Designing a minibinder against a bacterial cysteine methyltransferase

A tryptophan on a helix, offering its broad aromatic ring to a partner, is the landmark of this site on a bacterial cysteine methyltransferase.

The target sequence: MSREPSRKIKDKVLNAVNQIPYGNVVTYGMVGDHVGLIARTVGWIMASLNDEEMKKVPWHRVVGAGGTIPAIKYGFRGQVQIDRLIKEGFKQKNNRVIVEDKYYLW

The starting minibinder, 72 residues long: MSLVDEMERQVREFVADLRRVAPEEAERYRAQFEAKLAEARADPEAYERRLREYRDQPGGFIGFLMAELAAQ

Modelled complex:
């Protein structure tokens, strides 16, 4: 390990998210456990992504507990997320995606 | 509670959590976010519309503050 402790936490979160393969998801809490943050802080960081950052990482593969899509209440971003997950093989039930055994473990 | 007061609360929560794993970065965010908080307190009318919009976004006021840093 040679990285300085002052490196951008956003980069740590984005690197973790970028490792989630097609057809898998993690929760905000799982990202938090991986990088040392609570779920709410991960959510704030994820929501702060600009358009270029959003193009570079599979942000849609990060969901709420139980497959919830918190972004659904904030307009079209939540629908984009659901649509992408459906294309990856997830099924929607109510306002959730059904995850079953598709949680990624780093 | 004012919008700026809620923004300050979110800053404190964010910094406290980040401090546990990246104390130097947490301090840099604290300093930058506190400077913007001071600007908003000094001229709340100039910020009210944007703060109302960000309050209703997933990133909340942390999202607002991050956007402000990116613009600097």
């Amino acid at each position: 390990m040679s990285r300085e402790p002052s490196r951008k936490i956003k980069d740590k979160v984005l690197n973790a998210v970028n490792q989630i393969p097609y057809g898998n998801v993690v929760t905000y809490g799982m990202v938090g456990d991986h990088v040392g943050l609570i779920a709410r802080t991960v959510g704030w960081i994820m929501a702060s992504l600009n358009d270029e950052e959003m193009k570079k990482v599979p942000w849609h593969r990060v969901v709420g507990a139980g497959g919830t899509i918190p972004a659904i209440k904030y307009g079209f971003r939540g629908q984009v997320q659901i649509d992408r997950l459906i294309k990856e093989g997830f099924k929607q039930k109510n306002n959730r995606v059904i995850v079953e055994d598709k949680y990624y473990l780093w | 509670m004012s919008l700026v007061d809620e923004m300050e609360r979110q800053v404190r929560e964010f910094v406290a959590d980040l401090r546990r794993v990246a104390p130097e970065e947490a301090e840099r965010y604290r300093a930058q976010f506190e400077a913007k908080l001071a600007e908003a307190r000094a001229d709340p009318e100039a910020y009210e519309r944007r703060l109302r919009e960000y309050r209703d976004q997933p990133g909340g006021f942390i999202g607002f503050l991050m956007a402000e840093l990116a613009a600097q």

At the outset, binder Gln10, Glu13, Phe14 and Ile62 gather around that tryptophan, target Trp44. Every structure and binding verdict here comes from computation, not experiment. Each mutant is made from the best design so far, the incumbent, and judged against it.

What does Glu24Gln, in the binder's second helix, do?

Prediction: The mutant is a poorer predicted binder. Glu24 has no steady partner on the target, and the mutant cannot be placed reliably, so contacts do not explain the loss.

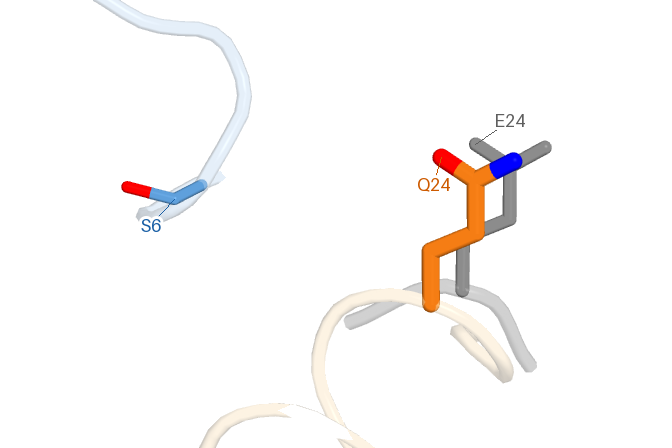
Glu24Gln, with the old side chain in gray, the new one in orange and target Ser6 in blue. Here and below, any dashes link polar atoms that lie close in one sampled model; the text goes by what most predictions agree on, which may be fewer bonds.

How does Arg28Ala, further along that helix, fare?

Prediction: The modelled interface improves, and this mutant becomes the incumbent. The arginine only grazes target Ser6, whereas alanine rests against target Pro5, and binder Gln32 gains a hydrogen bond to the backbone of target Arg3. A small, uncharged side chain may let this arginine-bearing stretch of the target settle closer.

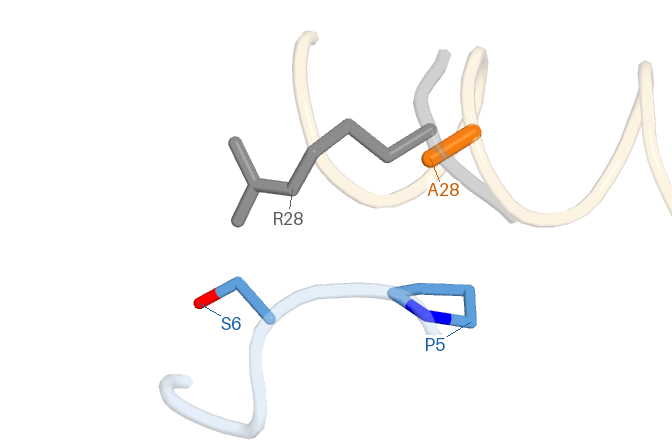
Arg28Ala beside target Pro5 and Ser6.

What follows from Ala70Asp, in the fourth helix?

Prediction: Predicted affinity is about the same, so the incumbent stays. Neither side chain keeps in touch with the target in this design.

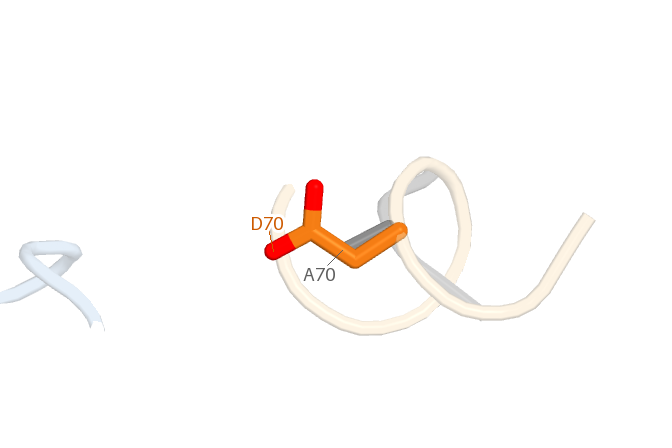
Ala70Asp, with no target residue near enough to draw.

What about Ala22Met, in the loop after the first helix?

Prediction: This mutant is predicted to bind far more weakly. Alanine merely brushes target Ile9, while methionine lies against target Lys8, Ile9 and Lys12. The added contact leaves the loss unexplained.

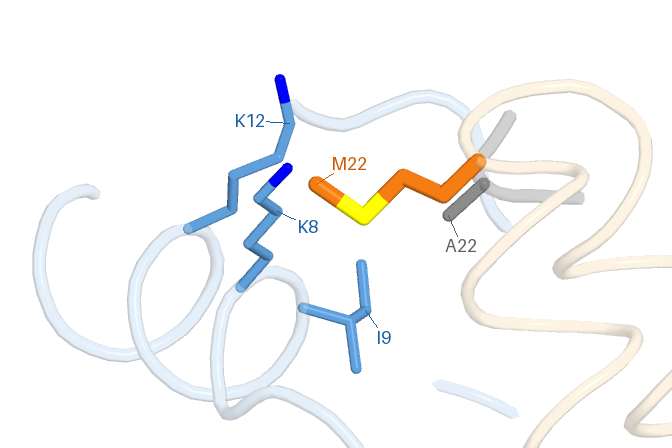
Ala22Met with target Lys8, Ile9 and Lys12.

What comes of pairing Glu53Gln in the third helix with Met66Glu in the fourth?

Prediction: The modelled interface deteriorates sharply, with no dependable placement of the binder. Glu53 has no lasting target contact, but Met66 leans on target Ser48. Putting a charge in that packed spot is a plausible cause, though the swaps are not separated.

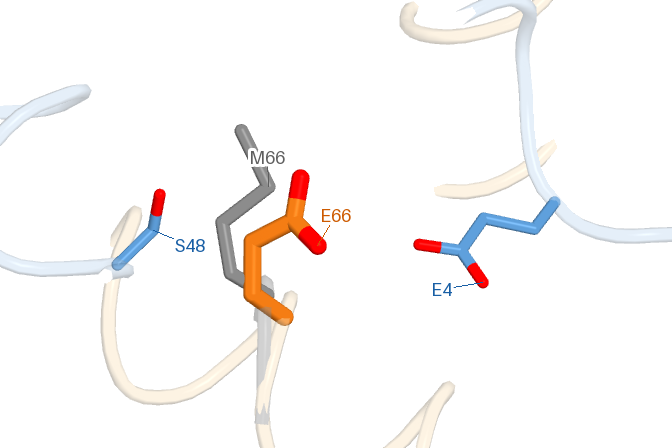
Met66Glu near target Glu4 and Ser48, with the mutant laid onto the earlier design's pose.

What happens with Asp17Gly, in the first helix?

Prediction: Predicted affinity is far lower, and the binder's position becomes uncertain. Asp17 nestles against target Leu37, Ile38 and Thr41, hydrogen bonding to the Ile38 backbone and to Thr41. Glycine has no side chain to do this work, and may also loosen the helix.

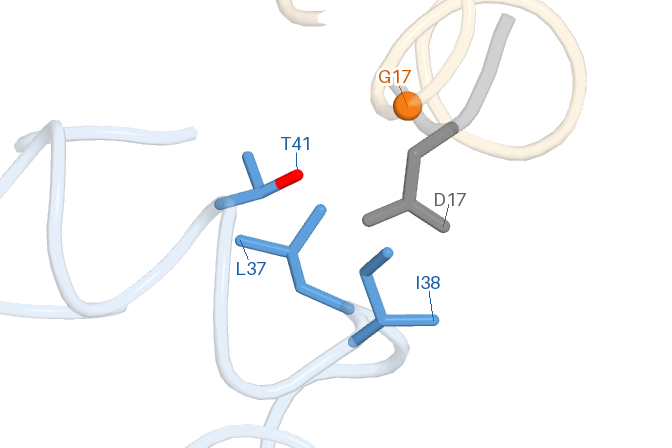
Asp17Gly facing target Leu37, Ile38 and Thr41.

How does Leu18Met in the first helix fare alongside Glu53Leu?

Prediction: The pair is predicted to bind more weakly. Methionine meets target Ile9 just as leucine does, position 53 still has no regular partner, and binder Ala22 settles onto Ile9. These contacts offer no clear cause.

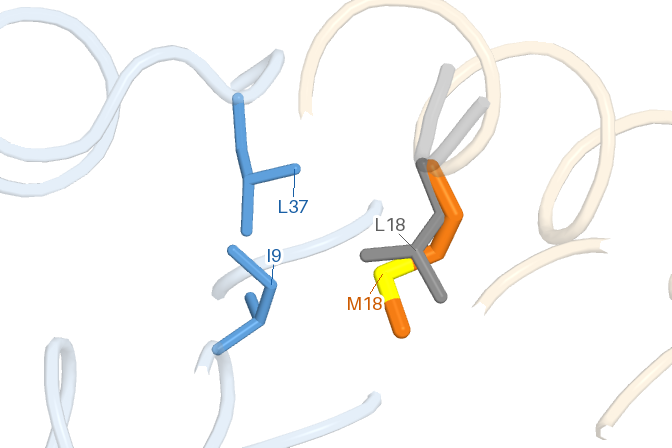
Leu18Met beside target Ile9 and Leu37.

Where does Gly59Met, in the loop before the fourth helix, lead?

Prediction: It gives a far poorer predicted binder, with no trustworthy bound arrangement. Gly59 sits just within reach of target Trp44 and Ala47, so methionine may be too bulky there, or the loop may need glycine's flexibility.

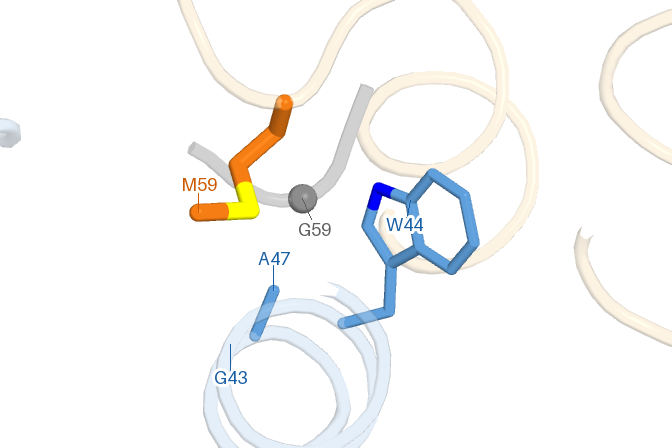
Gly59Met near target Gly43, Trp44 and Ala47.

What do Arg20Leu in the first helix and Leu69Met in the fourth bring?

Prediction: Predicted affinity is much lower. Arg20 hydrogen bonds to the backbone of target Gly36, which a leucine side chain cannot do, while position 69 touches target Pro5 with either residue. The missing bond may be the reason, but neither swap is tested alone.

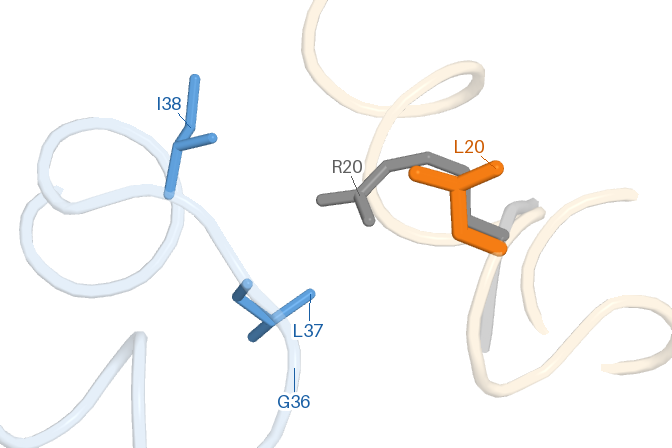
Arg20Leu near target Gly36, Leu37 and Ile38.

What is the effect of Glu53Asp, which shortens a third-helix side chain and keeps its charge?

Prediction: The modelled interface is essentially unchanged, and the incumbent remains. Neither acid engages the target consistently.

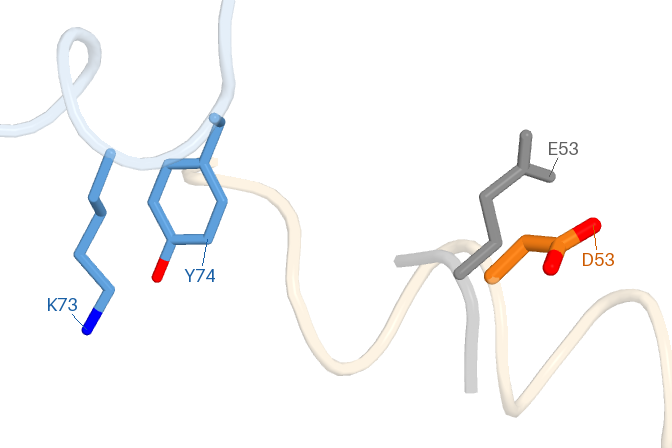
Glu53Asp with target Lys73 and Tyr74.

What if Asp17Gly is joined by Gln10Thr, also in the first helix?

Prediction: This mutant is predicted to bind far more weakly and finds no reliable seat. Gln10 lies on target Trp44, and the shorter threonine may not reach it. Removing Asp17 and its hydrogen bonds, however, causes a large loss even by itself.

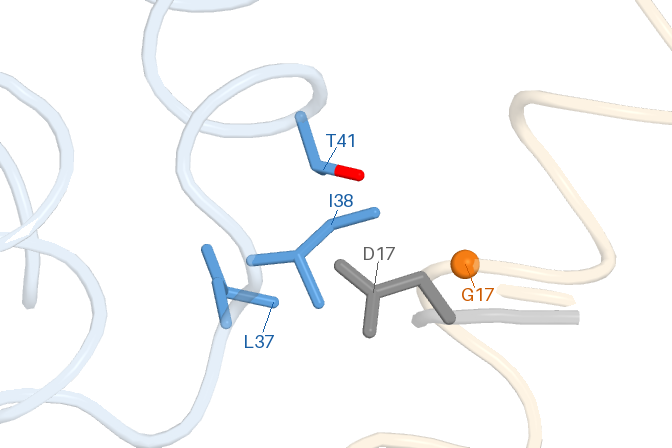
Asp17Gly in the double mutant, with target Leu37, Ile38 and Thr41.

And what does Gln10Glu do on its own?

Prediction: Predicted affinity is higher, making a new incumbent that also carries Arg28Ala. Glutamate, nearly the same shape as glutamine, stays against target Trp44 and adds a salt bridge to target Arg40, already a partner of binder Glu13. The gain probably comes from matching a charge without giving up packing.

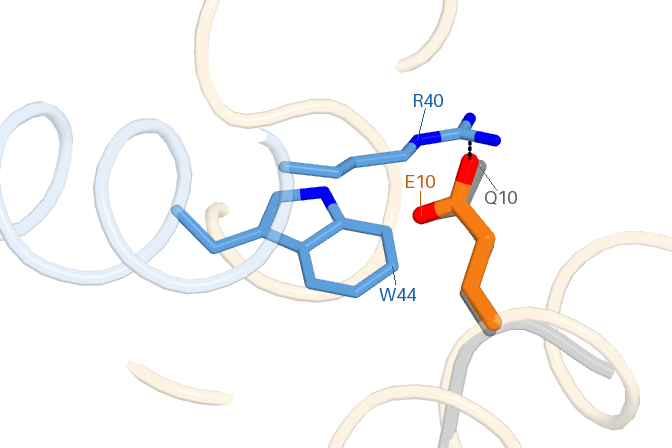
Gln10Glu with target Arg40 and Trp44.

How do Val21Ser, at the end of the first helix, and its neighbour Ala22Met fare together?

Prediction: The modelled interface deteriorates greatly. Serine trades valine's packing against target Gly36 for a hydrogen bond to its backbone, and methionine reaches target Ile9 and Lys12. Meanwhile binder Glu25 loses its hydrogen bonds to target Ser6 and the Lys8 backbone. Either swap could contribute.

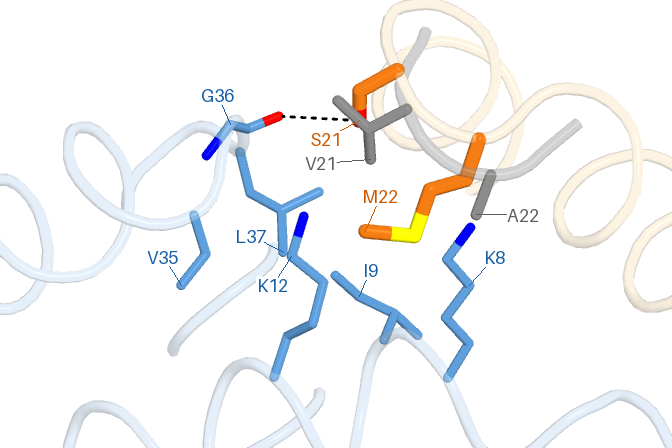
Val21Ser and Ala22Met among target Lys8, Ile9, Lys12, Val35, Gly36 and Leu37.

What does Glu25Ala do in the second helix?

Prediction: The result is a far poorer predicted binder. Glu25 lies along target Ser6, Lys8 and Ile9, hydrogen bonding to the serine and to the backbone of the other two. Alanine only contacts target Pro5 and Ile9, and binder Ala28 and Tyr29 come away from Pro5. New packing on target Leu37 and Ile45 apparently cannot make up for the polar anchor.

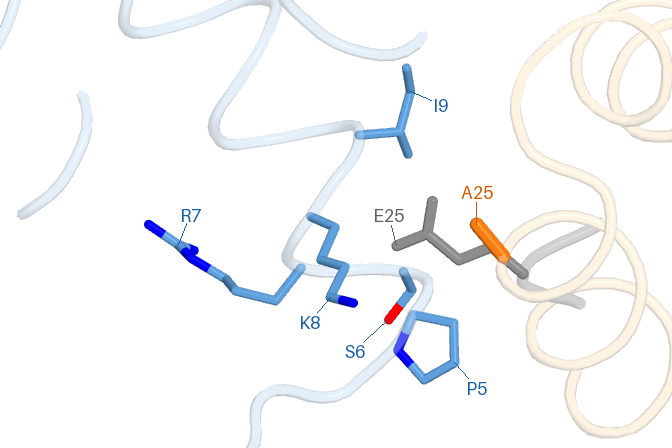
Glu25Ala beside the target stretch from Pro5 to Ile9.

What happens with Val21Ser alone?

Prediction: Predicted affinity is far lower. Serine hydrogen bonds to the target Gly36 backbone and touches target Leu37, but the rest of the helix pays a price. Binder Glu10 loses its bridge to target Arg40, Glu13 leaves target Trp44, and Asp17 leaves Leu37. Valine's nonpolar bulk may help seat the whole helix.

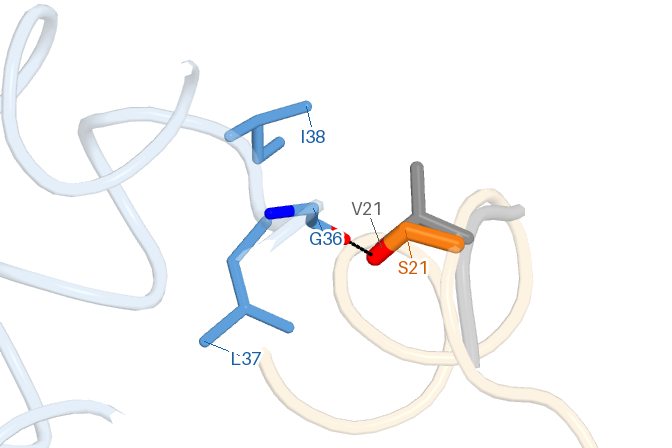
Val21Ser near target Gly36, Leu37 and Ile38, with the old binder laid onto the new pose.

What follows from Leu18Tyr together with Asp56Leu in the third helix?

Prediction: The mutant is predicted to bind much more weakly. Tyrosine keeps leucine's contact with target Ile9, and position 56 skims target Tyr74 either way. Binder Val21 and Gln32 gain some packing, but Glu25 no longer rests on Ile9. The ring may crowd that corner, though its share cannot be isolated.

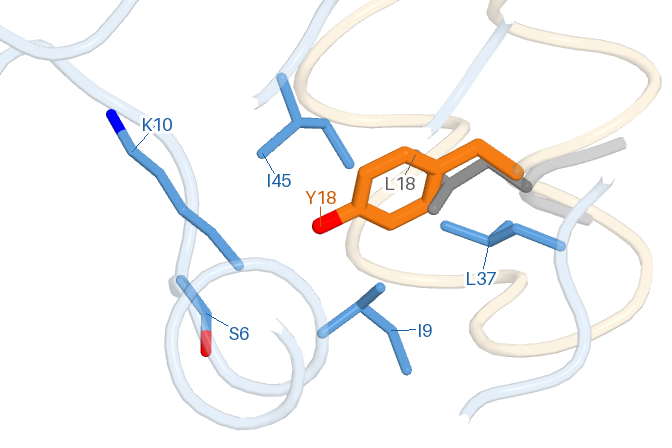
Leu18Tyr among target Ser6, Ile9, Lys10, Leu37 and Ile45.

Where does Tyr29Val, in the second helix, lead?

Prediction: The modelled interface deteriorates markedly. Tyrosine lies on target Pro5, whereas valine meets target Met1 and the binder shifts. New contacts form with target Arg40, but binder Glu10 and Glu13 slip off target Trp44, and Asp17 loses its packing against target Thr41. The aromatic ring probably helps hold the binder in register.

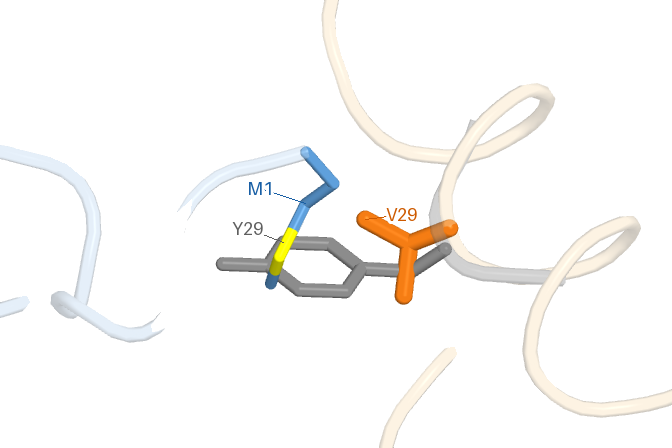
Tyr29Val with target Met1, the old binder laid onto the new pose.

What happens when Ala22Met and Ala70Asp are combined?

Prediction: This mutant is predicted to bind more tightly and becomes the incumbent. Met22 goes beyond alanine's light touch on target Ile9 to cover Lys8 and Lys12 too. Where Ala70 only grazes target Glu4, Asp70 forms a salt bridge with target Arg7. Binder Leu69 and Glu25 also close onto Arg7, the latter giving up its packing on target Ser6.

On the earlier incumbent, Ala22Met alone is a large loss and Ala70Asp is neutral. Securing Arg7 may arrange the target loop so that methionine fits, although Glu10 is now present as well.

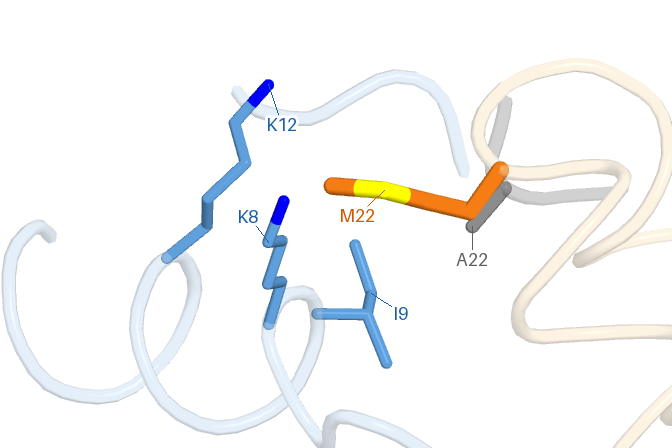
Ala22Met in the double mutant, with target Lys8, Ile9 and Lys12.

What does Tyr29Phe, which removes a hydroxyl from the ring, do?

Prediction: Predicted affinity is lower. The ring moves from target Pro5 to Ile9. Binder Glu10 loses its bridge to target Arg40, and Glu25 loses its bond to target Ser6 and its packing on Arg7, though Val21 gains target Leu37. An aromatic ring alone seems insufficient, and the hydroxyl may help orient it.

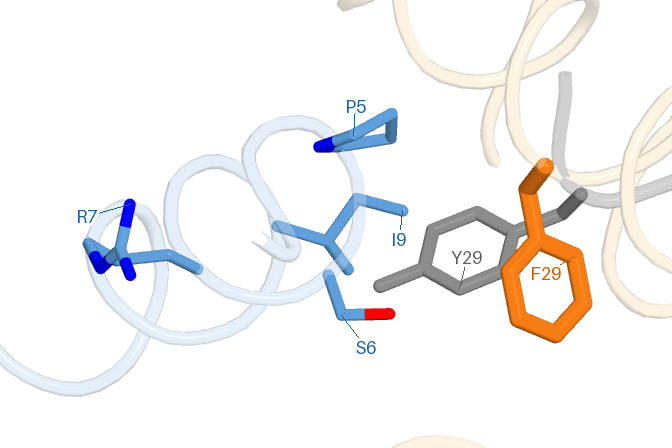
Tyr29Phe near target Pro5, Ser6, Arg7 and Ile9.

The best design overall carries Gln10Glu, Ala22Met, Arg28Ala and Ala70Asp. It is a far better predicted binder than the start, with a confidently modelled interface.

Its sequence: MSLVDEMEREVREFVADLRRVMPEEAEAYRAQFEAKLAEARADPEAYERRLREYRDQPGGFIGFLMAELDAQ

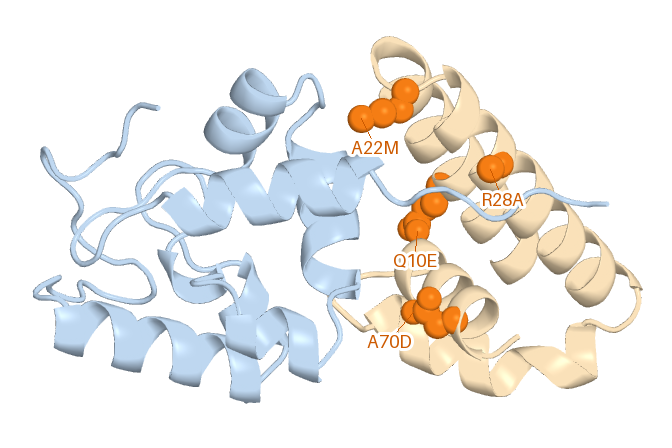
The final complex, with the target pale blue, the binder pale orange and the side chains changed from the start as orange spheres.

What, then, does this target want from a binder? Around target Trp44, the predictions favor nonpolar packing from binder Phe14 and Ile62, with glutamates at 10 and 13 that touch the ring and pair with target Arg40. Further along, they favor Asp17 and Arg20 for hydrogen bonds to the target backbone, supported by Leu18 and Val21.

Near the target's amino terminus, they favor binder Glu25 as a polar anchor, with a small residue at 28 and tyrosine at 29 against target Pro5. Methionine at 22 is favored only in company with Asp70, which pairs with target Arg7.

They argue against stripping the anchors at binder positions 17 and 25, putting serine at 21, adding bulk at 59 or trimming Tyr29. Less certainly, since those swaps come in pairs, they also disfavor changing Leu18 or Arg20, or putting an acid at 66.